# Learning a nanobody interface one mutation at a time

The target is a DUF2493 domain-containing protein, and the binder is a nanobody. Residues in each are numbered sequentially along the chain shown.

Target sequence: MKVIVAGSRGITDYELIRTALDEARNRGLNITAIVDGMARGIDCLASRYATENGIDNIRVAADWKRYGKGAGILRNEQMAEIADALIAVWDGKSPGTLHMIECAKAKGLKNISIISVDKGIKTTTLLAGGNE

Starting nanobody sequence: QVQLVESGGGLVQVGGSLRLSCVVSGSISRLYYMGWYRQAPGKRREMVADILGVDDINYAGSVKGRFTISRDNAKKTSYLQMNNVKPEDTGVYYCRLISGGDYWGQGTQVTVSS

Folding the sequences together gives this model.
């Protein structure tokens, strides 16, 4: 499966990402590629994980010159078109991460994991892929 | 499909107020990015104000403190409240939506007169 890893730019805890991806693989998620949006924070950590584990890394850039602050919206929609699953690390506030989650639901991705981080407290929510 | 229709433009006196509206129609569940842009004759289209998500709001320096952008997701509408208008605010005002694509309205003329 191609797995989007997305999250809030302020979260820099590699162990969080490593644990989440390792647990997903232990649950039987066959990760053939990691898809990230080239943002700082979680996206960079996902790219590092891919490199360290010999997993292909598909990086999708936002066109900031053409779309300004809206570029992340279109980039997230592109990632949802190519991927099969999402692991999102969300501070509960980032609108870009919320949009990525909603894109994944609308596209009917089969595995959606949301790791909510609030003042260091972690909560994981597993969603079946939405459809229709 | 997705259409943006601006309204509320017209003639306004210097120091006056005007409220622009942009109604979005079509298959859009949420207004993630809404922006207001303007173009004066002979000038490039410039960002006036935009909003991303709930509280990521930015203004051009020339309008800060005078203009307010808002958005109503339930009505699929963005507003630009223009207060204390100046002659340099004259131009065509366009709304922009980035959600499932990059969409522009047709524009609404604002003319500031003394």

Every structure and every change in binding described here comes from a computational model judging predicted interfaces, not from a measurement, so whether any of these designs really binds is unknown.

## 1. G100E

The first candidate changes G100, in the third binding loop (CDR3), to glutamate. It is far less likely to bind than the starting design, by the model, so the start remains the running best.

In the start, the backbone of G100 hydrogen-bonds to the target's E77. With E100 in place, the model no longer settles on a reliable arrangement of the two proteins, so there are no new contacts to read. A likely reason is charge: the mutation puts a negative side chain where the neighboring target residue is also negative.

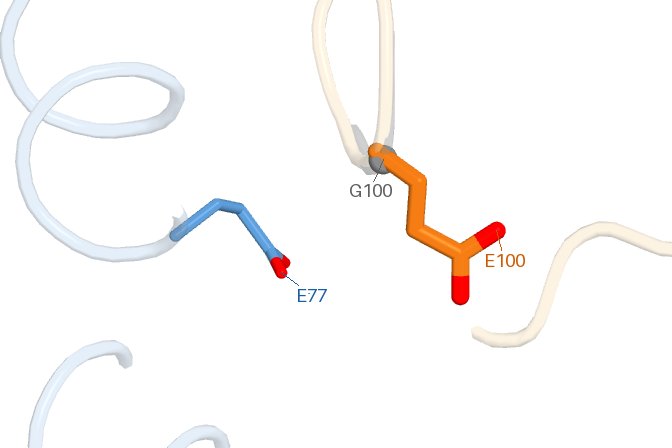
Close-up of G100E, with the old side chain in gray, the new one in orange and the target's E77 in blue. The close-ups each come from a single predicted structure, whose polar contacts are dashed; the text goes by what most predictions agree on, which may be fewer bonds.

## 2. S99R

Next door in CDR3, S99 becomes arginine. By the model, this candidate is more likely to bind than the start, and it becomes the running best.

S99 only grazes the target's I73 and E77, and R99 does little more in the predicted structure. Around it, the binder's D50 trades its salt bridge with the target's K69 for a hydrogen bond to that residue's backbone, while D56 loses its own backbone hydrogen bond to K69. The listed contacts therefore don't show an obvious gain. One plausible inference is that a positive charge is simply favorable close to the negative E77, even without a formed salt bridge.

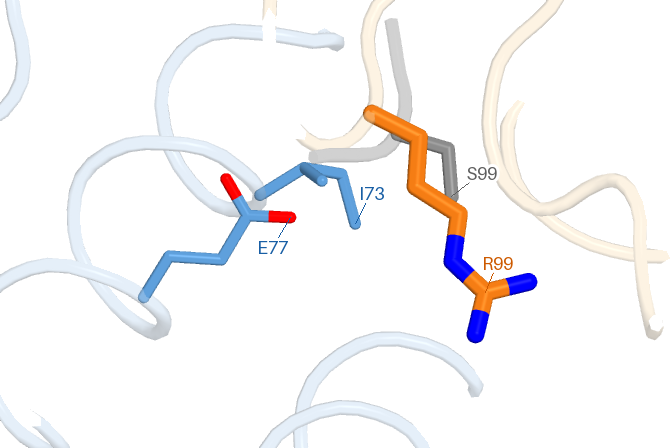
Close-up of S99R beside the target's I73 and E77.

## 3. N58D

This mutation is in CDR2, where N58 becomes aspartate. The model rates the candidate more likely to bind than the running best, whose place it takes.

N58 already lies against the target's K69. D58 keeps that contact and adds a salt bridge to the same lysine. The two side chains are close in size, so the gain probably comes from charge: a negative group now faces a positive one.

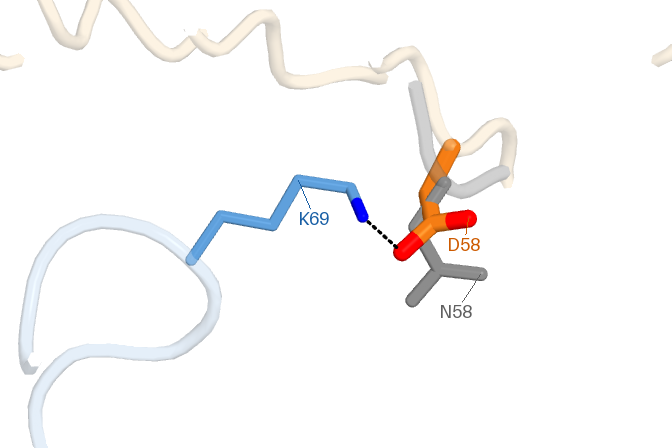
Close-up of N58D beside the target's K69.

## 4. R30S + G53Y

Two mutations arrive together: R30 in CDR1 becomes serine, and G53 in CDR2 becomes tyrosine. The pair is more likely to bind, by the model, and is carried forward as the running best.

Before the change, R30 rests against the target's L98, and G53 has only a slight contact with P95. Afterward, S30 has no steady contact, while Y53 lies against I73, P95, G96 and H99. The binder's D50 also recovers its salt bridge with K69, and D56 its backbone hydrogen bond to the same residue. There are small costs, as Y32 moves off L98 and L52 off P95. The broad aromatic ring of Y53 probably helps by covering surface that glycine, with no side chain, leaves open. Still, the mutations were tested only as a pair, so the share owed to each is unknown.

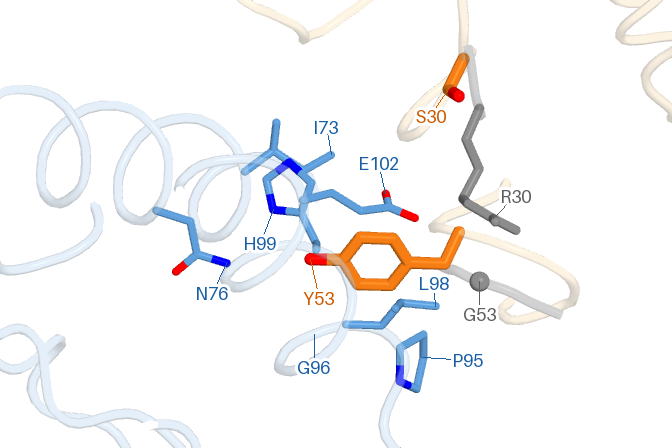
Close-up of R30S and G53Y, with the target's I73, N76, P95, G96, L98, H99 and E102.

## 5. I98M

Back in CDR3, I98 is changed to methionine. This candidate is less likely to bind, by the model, and the running best is unchanged.

I98 nestles among four target residues: Y67, G70, I73 and L74. M98 keeps three of them but loses I73, and elsewhere D58 no longer lies against K69. Both side chains are hydrophobic, so greasiness alone isn't enough here. The likelier issue is shape, since the compact, branched isoleucine seems to suit this spot better than the longer, more flexible methionine.

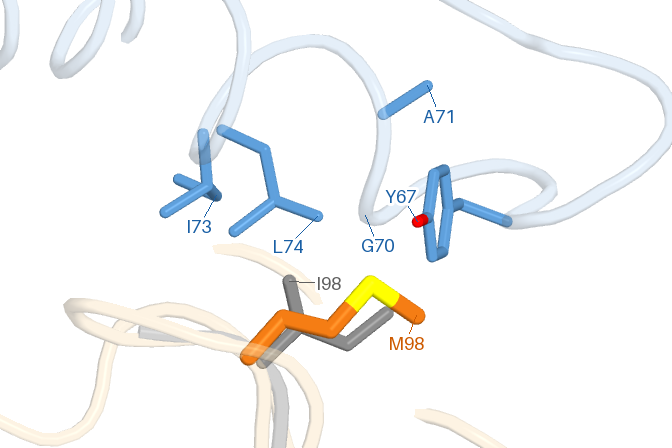
Close-up of I98M, with the target's Y67, G70, A71, I73 and L74.

## 6. Y32W + R99Y

This candidate pairs Y32W in CDR1 with R99Y in CDR3. The model finds it less likely to bind, and it is set aside.

Y32 touches the target's I73 and H99 and hydrogen-bonds to E102. W32 keeps the two neighbors and leans on E102 as well, but the hydrogen bond is gone. Meanwhile Y99 only skims E77 and no longer offers the positive charge of R99. Losing polar and charged partners for the target's acidic residues may explain the decline, though the pair can't show which mutation matters more.

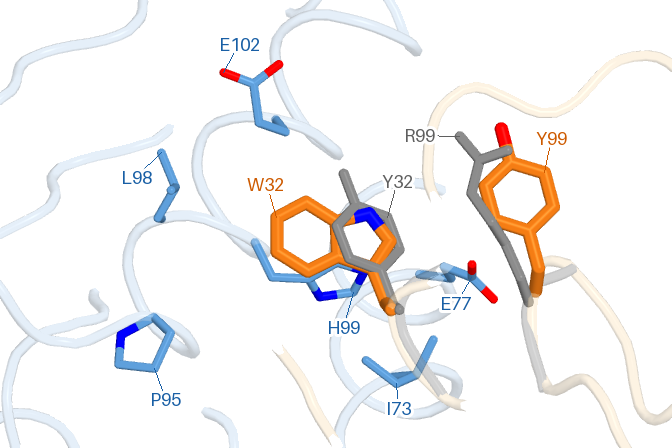
Close-up of Y32W and R99Y, with the target's I73, E77, P95, L98, H99 and E102.

## 7. D50S

In CDR2, D50 becomes serine. By the model, the change makes binding more likely, and the candidate becomes the running best.

At first sight this is surprising. D50 has a salt bridge with the target's K69, and S50 has no steady contact at all. Other parts of the interface shift, however: L31 now sits against L98 and H99, and R99 forms a salt bridge with E77. In exchange, Y32 leaves I73 and H99, and D56 gives up its backbone hydrogen bond to K69. One possible reading is that D50, D56 and D58 were crowding three negative charges around a single lysine, so that removing one eases their mutual repulsion.

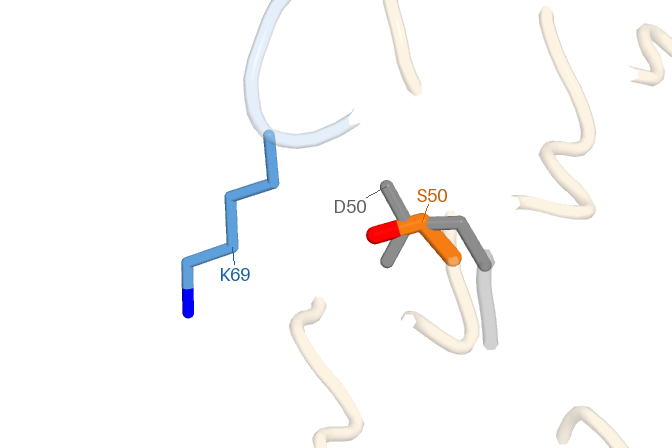
Close-up of D50S beside the target's K69.

## 8. Y53V + D58S

Two CDR2 positions change at once, Y53 to valine and D58 to serine. The candidate is less likely to bind, by the model, so the running best stands.

Y53 spans I73, P95, G96 and H99 on the target, whereas V53 reaches only P95. At the other position, S58 makes a hydrogen bond to K69 in place of D58's close contact. S30 gains a hydrogen bond to E102, but L52 loses its hold on K69. The smaller, non-aromatic valine covers much less of the target, which probably contributes, although the effect of D58S can't be separated from it.

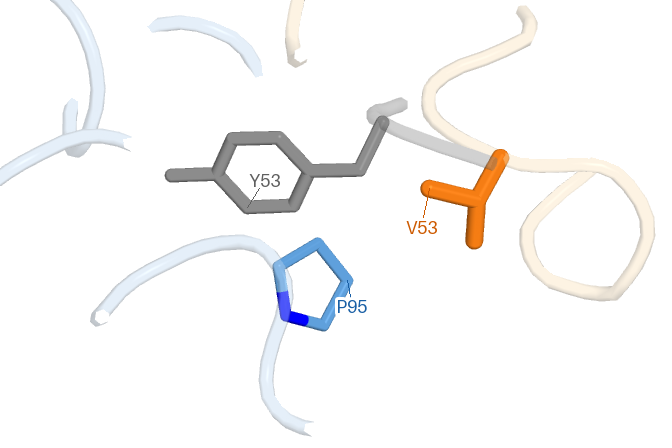
Close-up of Y53V beside the target's P95, with the old binder laid onto the new pose.

## 9. Y53A + D102H

Y53 is changed again, now to alanine, along with D102H in CDR3. This candidate is far less likely to bind, by the model, and the running best doesn't move.

In the running best, Y53 has its four target neighbors and D102 rests against Y67. With both mutations, the predicted arrangement is too uncertain for its contacts to be trusted. Alanine is too small to replace the tyrosine ring, and that loss may weigh heavily, but D102H could be equally responsible.

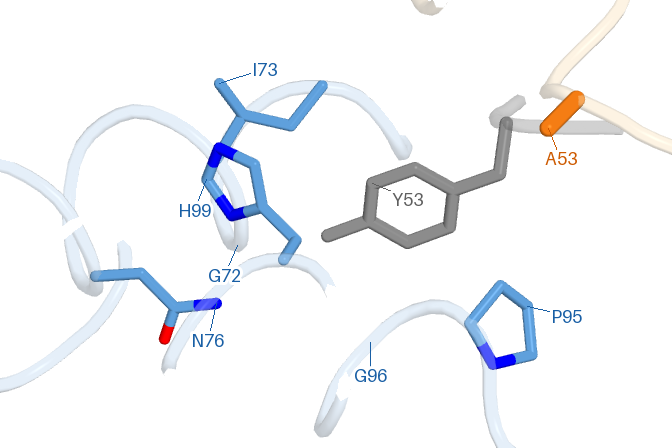
Close-up of Y53A, laid onto the earlier design's pose, with the target's G72, I73, N76, P95, G96 and H99.

## 10. S30G + R99K

Here S30 in CDR1 becomes glycine and R99 in CDR3 becomes lysine. The candidate is about as likely to bind as the running best, by the model, and isn't carried forward.

R99 has salt bridges with the target's E77 and E102 and lies against H99. K99 makes only light contact with I73, E77 and E102. S30 has no steady contact to lose, G30 just brushes E102, and the backbone of L31 gains a hydrogen bond to E102. Lysine keeps the positive charge near the two glutamates, which may be why so little changes overall.

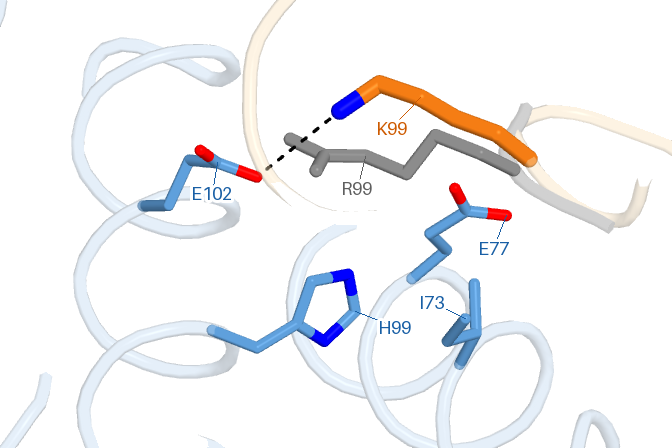
Close-up of R99K, with the target's I73, E77, H99 and E102.

## 11. Y53N + R96W

This pair combines Y53N in CDR2 with R96W in CDR3. It is far less likely to bind, by the model, and the running best is kept.

R96 uses its side chain to hydrogen-bond to the backbone of the target's R66, and it also lies against Y67. Y53 has its usual four neighbors. After the double change, the model offers no dependable interface to compare. Both positions lose a side chain that was making contacts, and nothing here divides the blame between them.

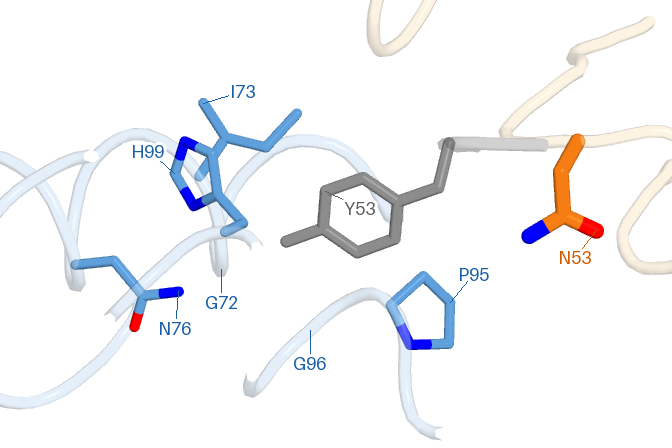
Close-up of Y53N, laid onto the earlier design's pose, with the target's G72, I73, N76, P95, G96 and H99.

## 12. R96W

Now R96W is tried alone. By the model it is again far less likely to bind, and the running best stays.

The predicted interface is unreliable once more, this time with Y53 intact. R96W is therefore enough by itself to cause a large drop, while the effect of Y53N remains unknown. Tryptophan has aromatic surface to offer Y67, but it is bulky and lacks arginine's charge, and that exchange appears to be a poor one here.

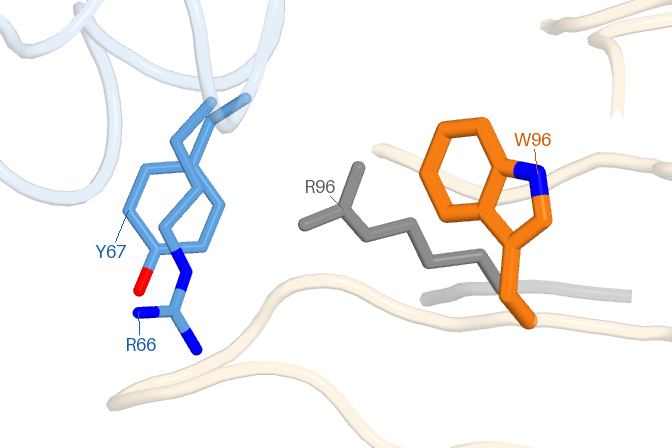
Close-up of R96W, with the target's R66 and Y67.

## 13. D102V

D102, near the end of CDR3, becomes valine. The candidate is far less likely to bind, by the model, and is not kept.

V102 still rests against the target's Y67, just as D102 does. Elsewhere, Y32 returns to I73 and H99, but L31 leaves L98 and H99, and R99 loses its salt bridge with E77. These shifts don't clearly account for so large a drop, because R99K gave up the same salt bridge at no predicted cost. The reason is best left open.

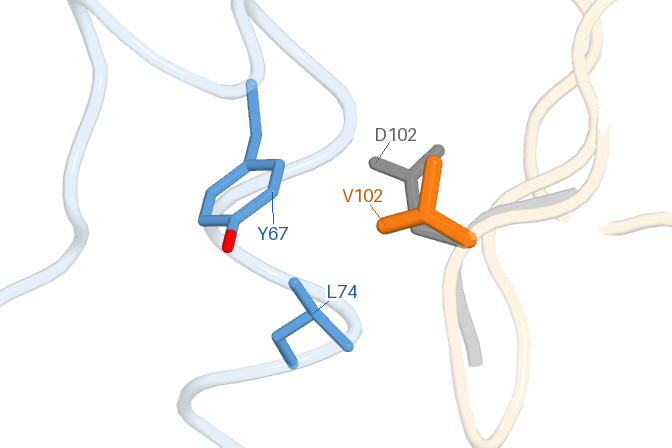
Close-up of D102V, with the target's Y67 and L74.

## 14. G100R

G100 is revisited, this time with arginine. The model considers the candidate less likely to bind, and the running best holds.

The backbone hydrogen bond from position 100 to the target's E77 survives. R99 loses its salt bridge with E77, however, and L31 moves off L98 and H99, while Y32 regains I73, H99 and its hydrogen bond to E102. Arginine's positive charge ought to suit E77 better than glutamate's negative one, yet the mutation still hurts. That suggests there is little room here for a large side chain of either charge.

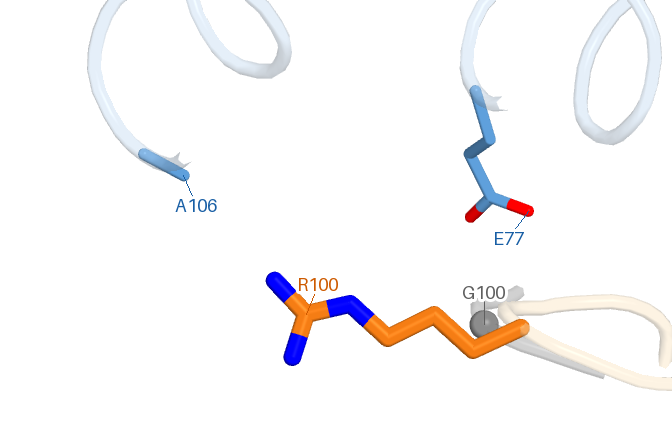
Close-up of G100R, with the target's E77 and A106.

## 15. D56Y

In CDR2, D56 becomes tyrosine. This candidate is far less likely to bind, by the model, and the running best is retained.

D56 has a salt bridge with the target's K69. Y56 turns up against P95 instead. A new aromatic contact apparently doesn't make up for removing a negative charge that was paired with the lysine.

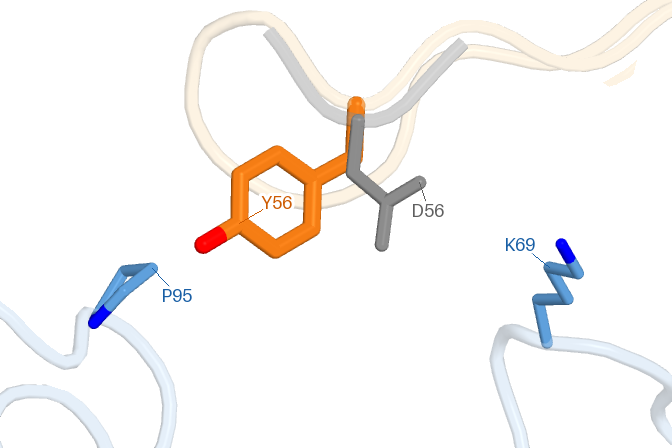
Close-up of D56Y, with the target's K69 and P95.

## The overall best

The best design is the one reached with D50S. It carries R30S, D50S, G53Y, N58D and S99R, and the model rates it far more likely to bind than the start.

Final nanobody sequence: QVQLVESGGGLVQVGGSLRLSCVVSGSISSLYYMGWYRQAPGKRREMVASILYVDDIDYAGSVKGRFTISRDNAKKTSYLQMNNVKPEDTGVYYCRLIRGGDYWGQGTQVTVSS

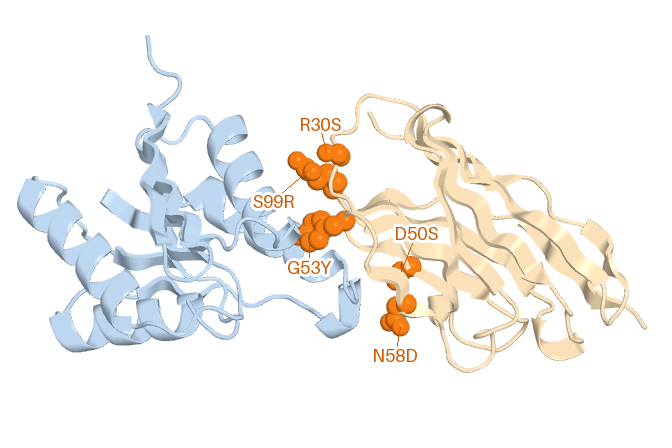
The whole final complex, with the target in pale blue, the binder in pale orange and the side chains that differ from the start as orange spheres.

## What this target wants from a binder

The predictions favor negative charge facing the target's K69, but in moderation. D56 looks essential, and N58D helps, yet D50 is better as serine. Near the target's E77 and E102, position 99 favors a positive side chain: arginine improves on serine, and lysine does about as well, though it was tested alongside S30G.

At position 53, the predictions favor a broad aromatic side chain against I73, P95, G96 and H99. Tyrosine arrived with R30S, and its replacements were also tested in pairs, so this lesson is probable rather than proven. Position 98 favors isoleucine over methionine in its hydrophobic setting.

Three CDR3 positions are best left alone. R96 should not become tryptophan, D102 should not become valine, and G100 should stay glycine, since both large, charged replacements do worse. Y32 is probably worth keeping too, although its only replacement came with a second mutation.